# Reading a nanobody interface on a response regulator transcription factor

The target is a response regulator transcription factor from Nocardioides, and the binder is a nanobody. Each chain is numbered sequentially as shown.

Target sequence: MTCTRVTSIQSRRPPHPGNLTDREHQVVALIARGCSNHEIAGQLYLSINSVKTYIRSAYRKIGVTRRTQAVIWAIAHDVNENGADQATG

Starting binder sequence: QVQLVESGGGLVQAGGSLRLSCAASGSTFSSNSAGWYRQAPGKQRELVAAIDELGGTNYADSVKGRFTISRDNAKNTVYLQMNSLKPGDTAVYYCNLWVPRRGGYALYWGQGTQVTVSS

Computed backbone of the complex, before any changes:
């Protein structure tokens, strides 16, 4: 899966799954798209260390310890950069 | 309205130092990412240094160890301390402010300040 930059406009502001902040949700969404930490840092105007800080916080909130688990979680909750999550199933 | 005003540029001899300042109004540096970029005649604008909302920094390889970006929240100002200046550092230096928004970002630029390093 190729890392791509995604932008969209949201007309509503639903809560993010896992009580993720806007920043944490952005990071998890990019992880699920296959972005490396360096690509995430570049797209979000963050240092690499700040990306790691947000990753650690997001992983704690969603209950995962590995990147593969975070991708699975993000897919299961339909996480994208600007969309509301819907769990089906 | 966000406005950014750079100051501190000028003429300096090689090996010298300058401190650039960028004062913001209409938004704050403390909750946003900011950076310094430079553009020499005939060249593309390039990143020099950046600082994010968590205080993380990033530097171009060409300036590591010589330049330091910092932020003063009380003065709503971002600084670039430039030491051991070389003629190749001659450029117009711009500060910017990156404000995250839902679904994207807004990017604001100052008008620039000239730095000239003579040999």

Every structure and every binding outcome below is computed; none has been measured at the bench.

## Step 1

Is predicted binding gained or reduced with G56->S/G104->A/Y105->R? In the parent, here the starting binder, G56 in CDR2 only grazes the target's S47 and S50. In CDR3, G104 just reaches T7, while Y105 rests against R5.

Reduced, according to the model. It finds no placement of this variant that it trusts, so no new contacts can be read. One plausible reason is that R105 brings a positive charge towards the target's R5, which is also positive, but the three replacements are not separated. The parent stays.

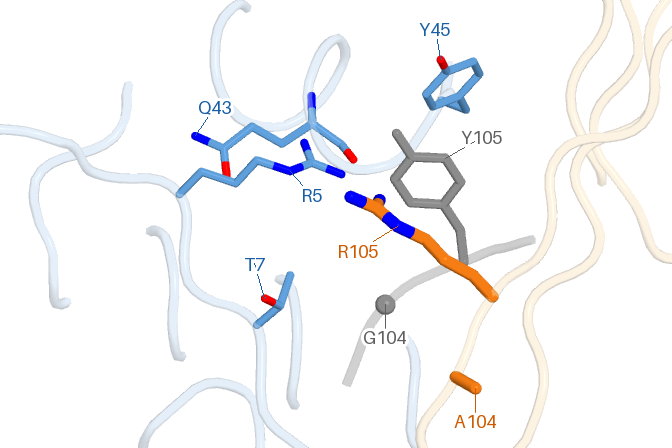
Close-up of Y105->R and G104->A, laid onto the earlier pose, with the old side chains gray, the new ones orange and the target's R5, T7, Q43 and Y45 blue. Here and below, any dashes link polar atoms that lie close in one sampled model; the text goes by what most predictions agree on, which may be fewer bonds.

## Step 2

After the single replacement Y105->D, does predicted binding go down? The CDR3 tyrosine being replaced lies against the target's R5.

Yes, it is predicted to go down. The variant's pose is again too uncertain to show what D105 touches. The contacts don't explain the result: on charge alone, an acid near R5 might have looked promising. The parent stays.

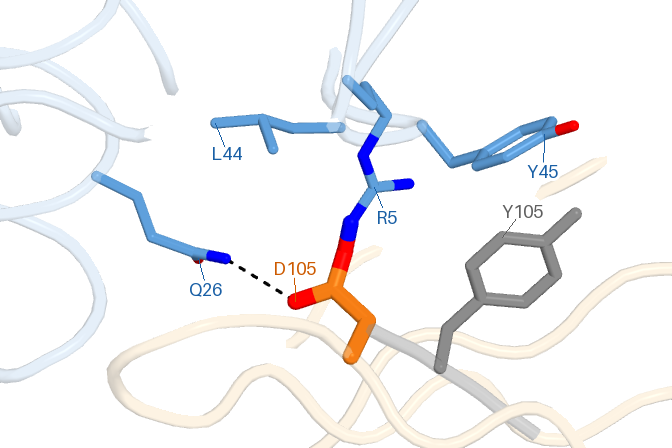
Close-up of Y105->D, with the target's R5, Q26, L44 and Y45.

## Step 3

Would D52->T/R102->F/G103->K disrupt binding to the target? D52 in CDR2 packs against the target's L46 and hydrogen-bonds to S50, to S47 and to the backbone of S47. In CDR3, R102 lies against R13 despite their like charges, and G103 shares a backbone-to-backbone hydrogen bond with S8.

Yes, the model expects binding to be disrupted. No reliable arrangement emerges for the new side chains. Threonine lacks aspartate's charged group, so the polar contacts around S47 and S50 are a likely loss, though the set does not show which replacement matters most. The parent stays.

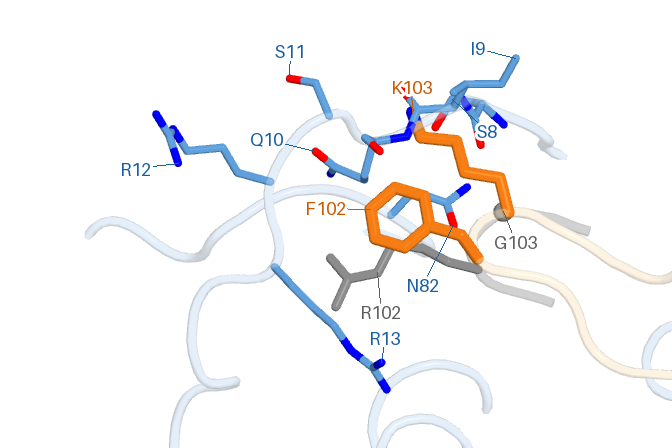
Close-up of R102->F and G103->K, laid onto the earlier pose, with the target's S8, I9, Q10, S11, R12, R13 and N82.

## Step 4

Is it correct to say that the S33->R variant outperforms the parent in predicted binding? S33, in CDR1, packs on the target's Y45 and hydrogen-bonds to that residue's backbone.

Incorrect; it is predicted to underperform. The model cannot place the variant with confidence. Arginine is far larger than serine and carries a charge, so it may simply not fit beside Y45 with the rest of the binder as it stands. The parent stays.

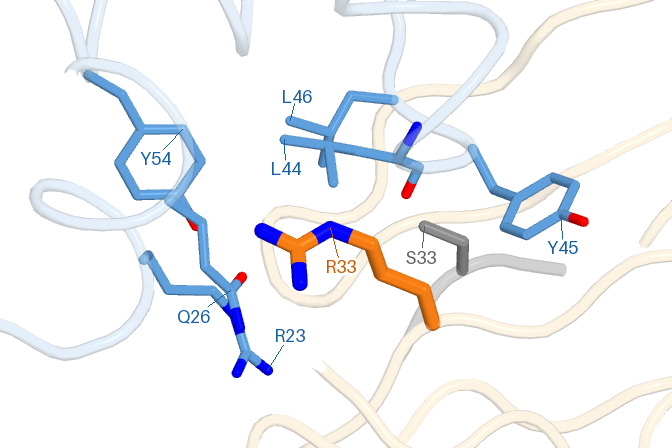
Close-up of S33->R, with the target's R23, Q26, L44, Y45, L46 and Y54.

## Step 5

Does D52->E/E53->Y/L54->H gain or lose predicted binding? All three sit in CDR2. D52 holds L46, S47 and S50 of the target; E53 forms a salt bridge with R23 and a hydrogen bond with Y54; L54 packs on S50, T53 and Y54.

It loses. The replacements leave the model without a dependable pose. A tyrosine at 53 has no negative charge to pair with the target's R23, which probably hurts, but its share of the loss cannot be separated from the others. The parent stays.

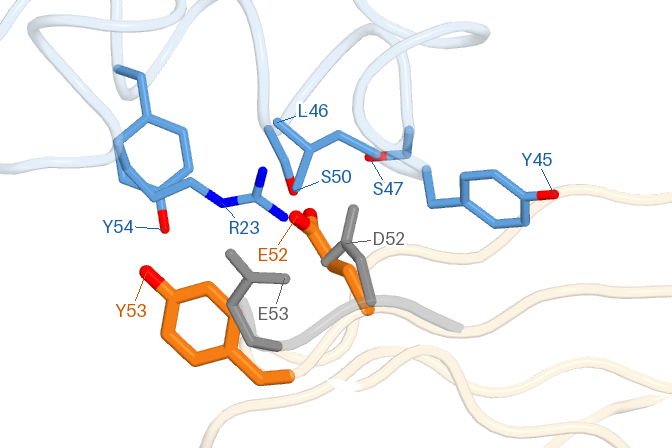
Close-up of D52->E and E53->Y, laid onto the earlier pose, with the target's R23, Y45, L46, S47, S50 and Y54.

## Step 6

With W98->V/Y105->Q/L107->Q in place, does predicted binding go down? All three are in CDR3. W98 packs on the target's R23, L44 and Y45; Y105 lies on R5; L107 rests on Y45.

No, it goes up instead, and by a large margin. V98 keeps only Y45. Q105 now packs on Y45 and hydrogen-bonds to the backbone of Q43, while Q107 packs on Y45 and hydrogen-bonds to it. The likely gain is polar contact that the old side chains were not making, though the three changes came together and none can take the credit alone. This variant becomes the parent.

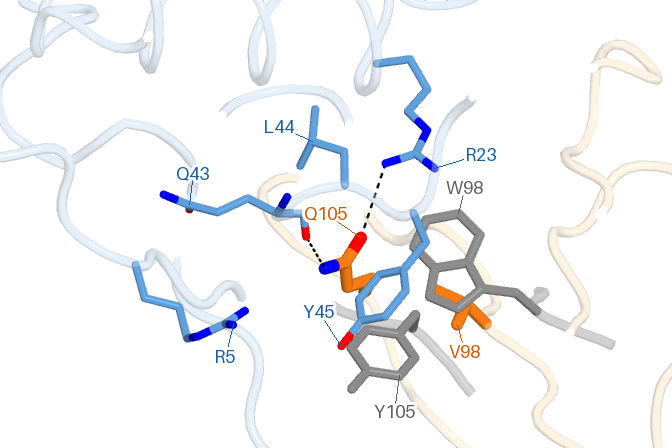
Close-up of Y105->Q and W98->V, with the target's R5, R23, Q43, L44 and Y45.

## Step 7

Would T57->N/R101->D/G104->P disrupt binding to the target? T57 in CDR2 only brushes S47. In CDR3, R101 and G104 each use their own backbone to hydrogen-bond to the target's Q26.

No, predicted binding looks undisturbed, at about the parent's level. N57 still only brushes S47, D101 forms a salt bridge with the target's R13, and P104 makes no lasting contact. The new charge pair may offset the lost backbone bonds. With no improvement, the parent stays.

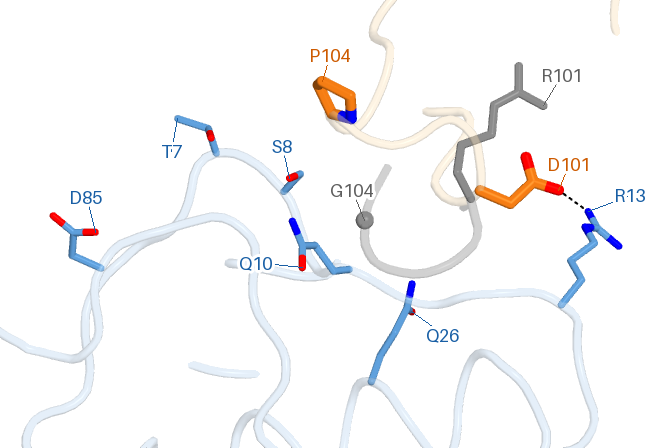
Close-up of R101->D and G104->P, with the target's T7, S8, Q10, R13, Q26 and D85.

## Step 8

Is the E53->Y/R102->S/G103->S variant correctly described as outperforming the parent in predicted binding? E53 pairs with the target's R23 and hydrogen-bonds to Y54. R102 packs on R13 and H16 and hydrogen-bonds to the backbone of P14, and G103 keeps its backbone-to-backbone bond with S8.

Incorrect; it is predicted to fall far behind. The interface can no longer be modelled with confidence. As in step 5, tyrosine at 53 gives up the charge facing R23, a probable cost, but the two CDR3 replacements may matter as well. The parent stays.

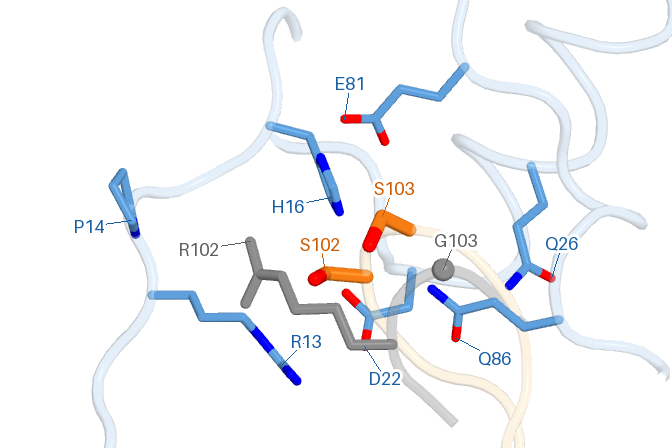
Close-up of R102->S and G103->S, with the target's R13, P14, H16, D22, Q26, E81 and Q86.

## Step 9

Is predicted binding gained or reduced with S33->N? In the current parent, this CDR1 serine hydrogen-bonds to the backbone of the target's Y45.

Reduced. Yet N33 keeps that hydrogen bond and also packs on Y45, so the visible contacts do not account for the drop. The parent stays.

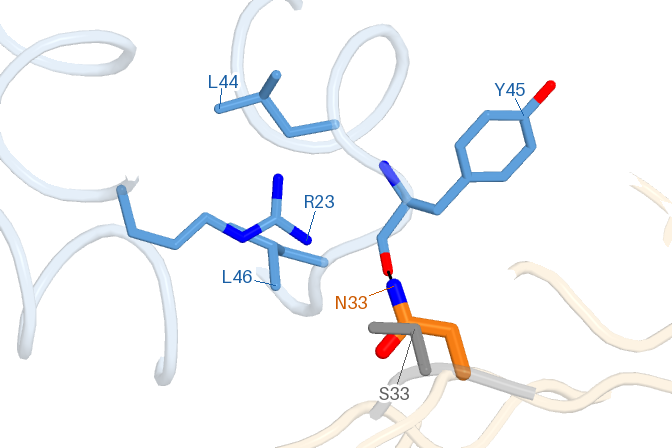
Close-up of S33->N, with the target's R23, L44, Y45 and L46.

## Step 10

When S33->N/N96->A/R101->V are made together, does predicted binding go down? S33 bonds to the backbone of Y45, and R101 uses its backbone to bond to Q26. N96, in CDR3, has no steady contact with the target.

Yes, it is predicted to go down sharply. No trustworthy pose comes out. S33->N already lowers the prediction alone in step 9; the further loss may come from either of the other replacements or from both, and the contacts cannot say which. The parent stays.

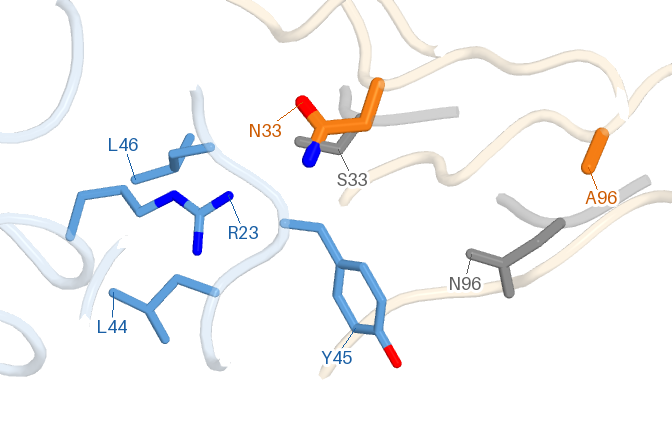
Close-up of S33->N and N96->A, with the target's R23, L44, Y45 and L46.

## Step 11

Would D52->Y/E53->M/L54->Y disrupt binding to the target? These are the CDR2 neighbours again: D52 on L46, S47 and S50, E53 on R23 and Y54, and L54 on S50, T53 and Y54.

Yes, severe disruption is predicted, and the model gives no firm position for the new side chains. The set removes both acids, including the one paired with the target's R23, which is a likely cause. The parent stays.

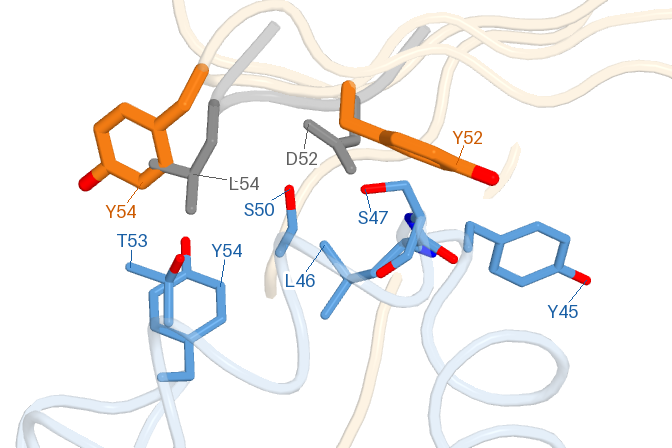
Close-up of D52->Y and L54->Y, laid onto the earlier pose, with the target's Y45, L46, S47, S50, T53 and Y54.

## Step 12

Is it correct to say that the P100->F variant outperforms the parent in predicted binding? P100, in CDR3, packs on the target's R23.

Correct; it is predicted to do better. F100 still covers R23 and now reaches L44 and Y45 as well. The larger aromatic ring probably offers more surface to these side chains, and since this is a lone replacement, the gain belongs to it. This variant becomes the parent.

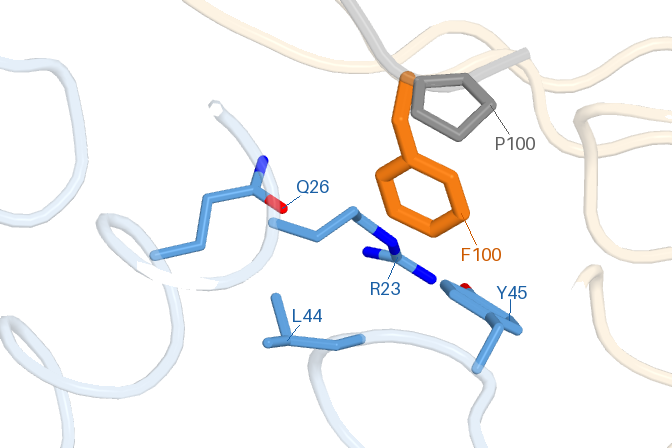
Close-up of P100->F, with the target's R23, Q26, L44 and Y45.

## Step 13

Does S33->R/R101->P/R102->Q gain or lose predicted binding? S33 packs on Y45 and bonds to its backbone, while R101 barely reaches Q26. R102 is busier: it lies close to R13 despite the like charge, touches H16 and the backbone of P14, and forms a salt bridge with the target's D22.

It gains. R33 packs on Y45, P101 has no steady contact, and Q102 both packs on and hydrogen-bonds to R13. Elsewhere, the binder's N58 now packs on S47, while F100 loses L44. Neutral glutamine probably suits R13 better than a second arginine does, though that comes at the price of the D22 salt bridge. R33 lowered the prediction in step 4, in a different CDR3 setting, so its own effect here is unclear. This variant becomes the parent.

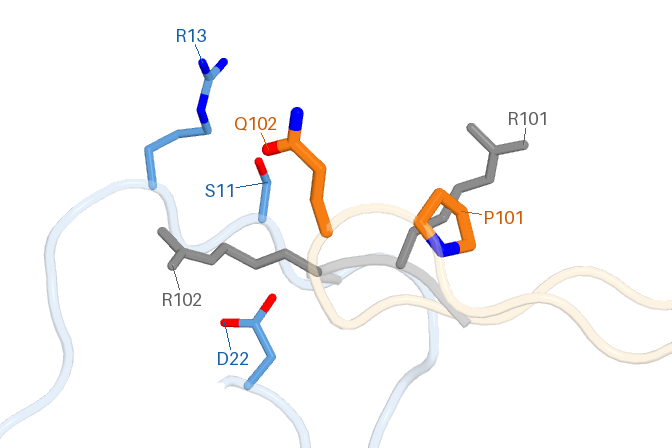
Close-up of R102->Q and R101->P, with the old binder laid onto the new pose and the target's S11, R13 and D22.

## Step 14

After L54->Q/F100->R/G104->N, does predicted binding go down? L54 packs on S50, T53 and Y54, and F100 on R23 and Y45; G104 has no steady contact.

Yes, it is expected to go down by a wide margin, with no settled pose to inspect. R100 would set a positive charge against the target's positive R23, a likely penalty, but L54 is altered at the same time. The parent stays.

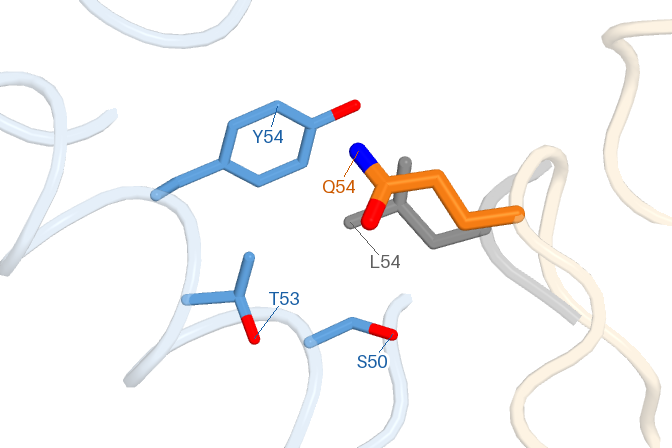
Close-up of L54->Q, laid onto the earlier pose, with the target's S50, T53 and Y54.

## Step 15

Would D52->N/F100->L/Q107->K disrupt binding to the target? D52 holds L46, S47 and S50, F100 packs on R23 and Y45, and Q107 hydrogen-bonds to Y45.

Yes, a large loss is predicted, and the new contacts cannot be modelled reliably. Leucine lacks the aromatic ring that covers R23 and Y45, which may contribute, but all three positions touch the target and the loss cannot be divided among them. The parent stays.

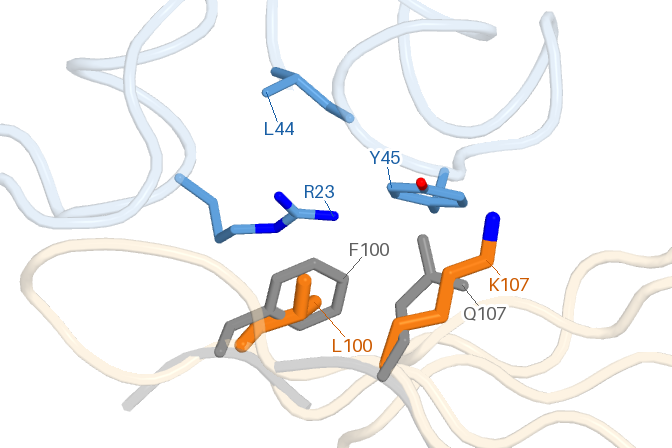
Close-up of Q107->K and F100->L, laid onto the earlier pose, with the target's R23, L44 and Y45.

## Step 16

Does the D52->S/T57->E/G103->T variant outperform the parent in predicted binding? D52 makes its usual contacts with L46, S47 and S50. T57 only skims S47, and G103 is now at the edge of Q10 and Q26.

It does not; it is predicted to be far weaker, and its pose is unresolved. Serine is shorter than aspartate and uncharged, so contacts at S47 and S50 are probably lost, though the other two replacements may add to the damage. The parent stays.

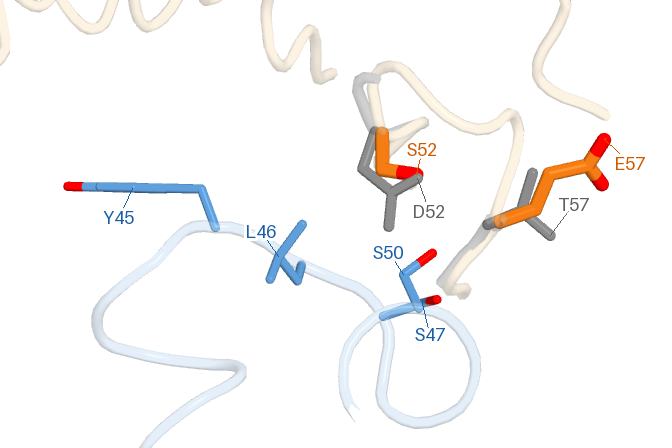
Close-up of D52->S and T57->E, laid onto the earlier pose, with the target's Y45, L46, S47 and S50.

## Step 17

Is predicted binding gained or reduced with R33->S/F100->P/Q105->D? R33 packs on Y45, F100 on R23 and Y45, and Q105 packs on Y45 while bonding to the backbone of Q43.

Reduced, and heavily. S33 regains its bond to the backbone of Y45, but P100 hardly meets R23 and D105 hardly meets Y45. The whole pose shifts, and N58 lets go of S47. Losing the aromatic ring at 100 fits the gain seen in step 12, but it is not the only change here. The parent stays.

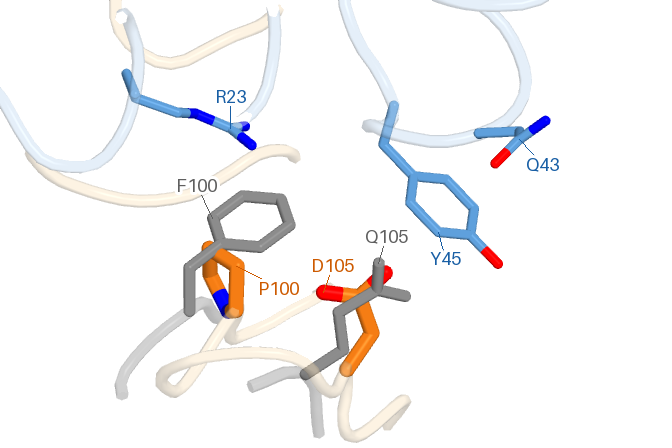
Close-up of Q105->D and F100->P, with the old binder laid onto the new pose and the target's R23, Q43 and Y45.

## Step 18

With S31->D alone, does predicted binding go down? S31, in CDR1, has no steady contact with the target.

No, it stays about level. D31 makes no steady contact either, which is probably why so little changes. The parent stays.

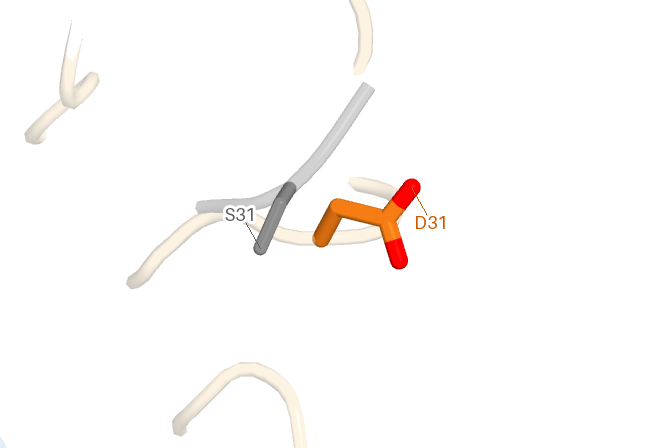
Close-up of S31->D, where no target residue is close enough to be drawn.

## The final design

The best design is therefore the step 13 variant, predicted to bind far better than the starting binder. It carries S33->R, W98->V, P100->F, R101->P, R102->Q, Y105->Q and L107->Q.

Final binder sequence: QVQLVESGGGLVQAGGSLRLSCAASGSTFSSNRAGWYRQAPGKQRELVAAIDELGGTNYADSVKGRFTISRDNAKNTVYLQMNSLKPGDTAVYYCNLVVFPQGGQAQYWGQGTQVTVSS

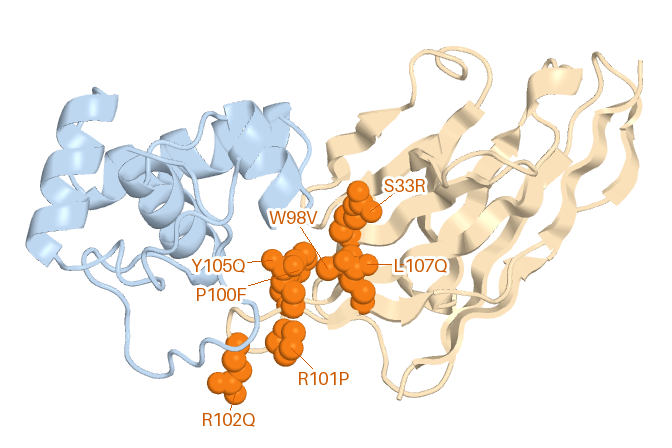
The whole final complex, with the target pale blue, the binder pale orange and the side chains that differ from the start shown as orange spheres.

## What this target wants from a binder

The predictions favor leaving the core of CDR2 alone. D52 serves L46, S47 and S50, and every substitute tried there, even the equally acidic glutamate, belongs to a losing set. At 53 they favor an acid facing the target's R23; tyrosine and methionine both appear only in losing sets. At 54 they favor leucine against S50, T53 and Y54, over histidine, tyrosine or glutamine. None of these positions was tested alone, so the case is consistent rather than proven.

In CDR3, the clearest preference is for phenylalanine at 100, over R23 and Y45. It improves the prediction by itself, while arginine, leucine and proline there all come with large losses in mixed sets. Glutamine is favored at 105 and 107, near Q43 and Y45, and valine at 98, but these three arrived together. Aspartate at 105 is best avoided, since it lowers the prediction alone in the starting binder; arginine at 105 and lysine at 107 appear only in losing sets. Glutamine at 102 suits R13 in the best design, whereas phenylalanine and serine fare badly in company. Glycine at 103 looks worth keeping, as lysine, serine and threonine all sit in losing sets.

Position 33 depends on its surroundings: arginine is unfavorable in the starting binder yet part of the best design, and asparagine lowers the prediction even with good contacts. Position 31 appears free to vary. The broad advice is to keep acids facing R23 and the S47 and S50 patch, put an aromatic ring over R23 and Y45, use neutral polar side chains near Q43 and R13, and avoid adding positive charge beside the target's arginines.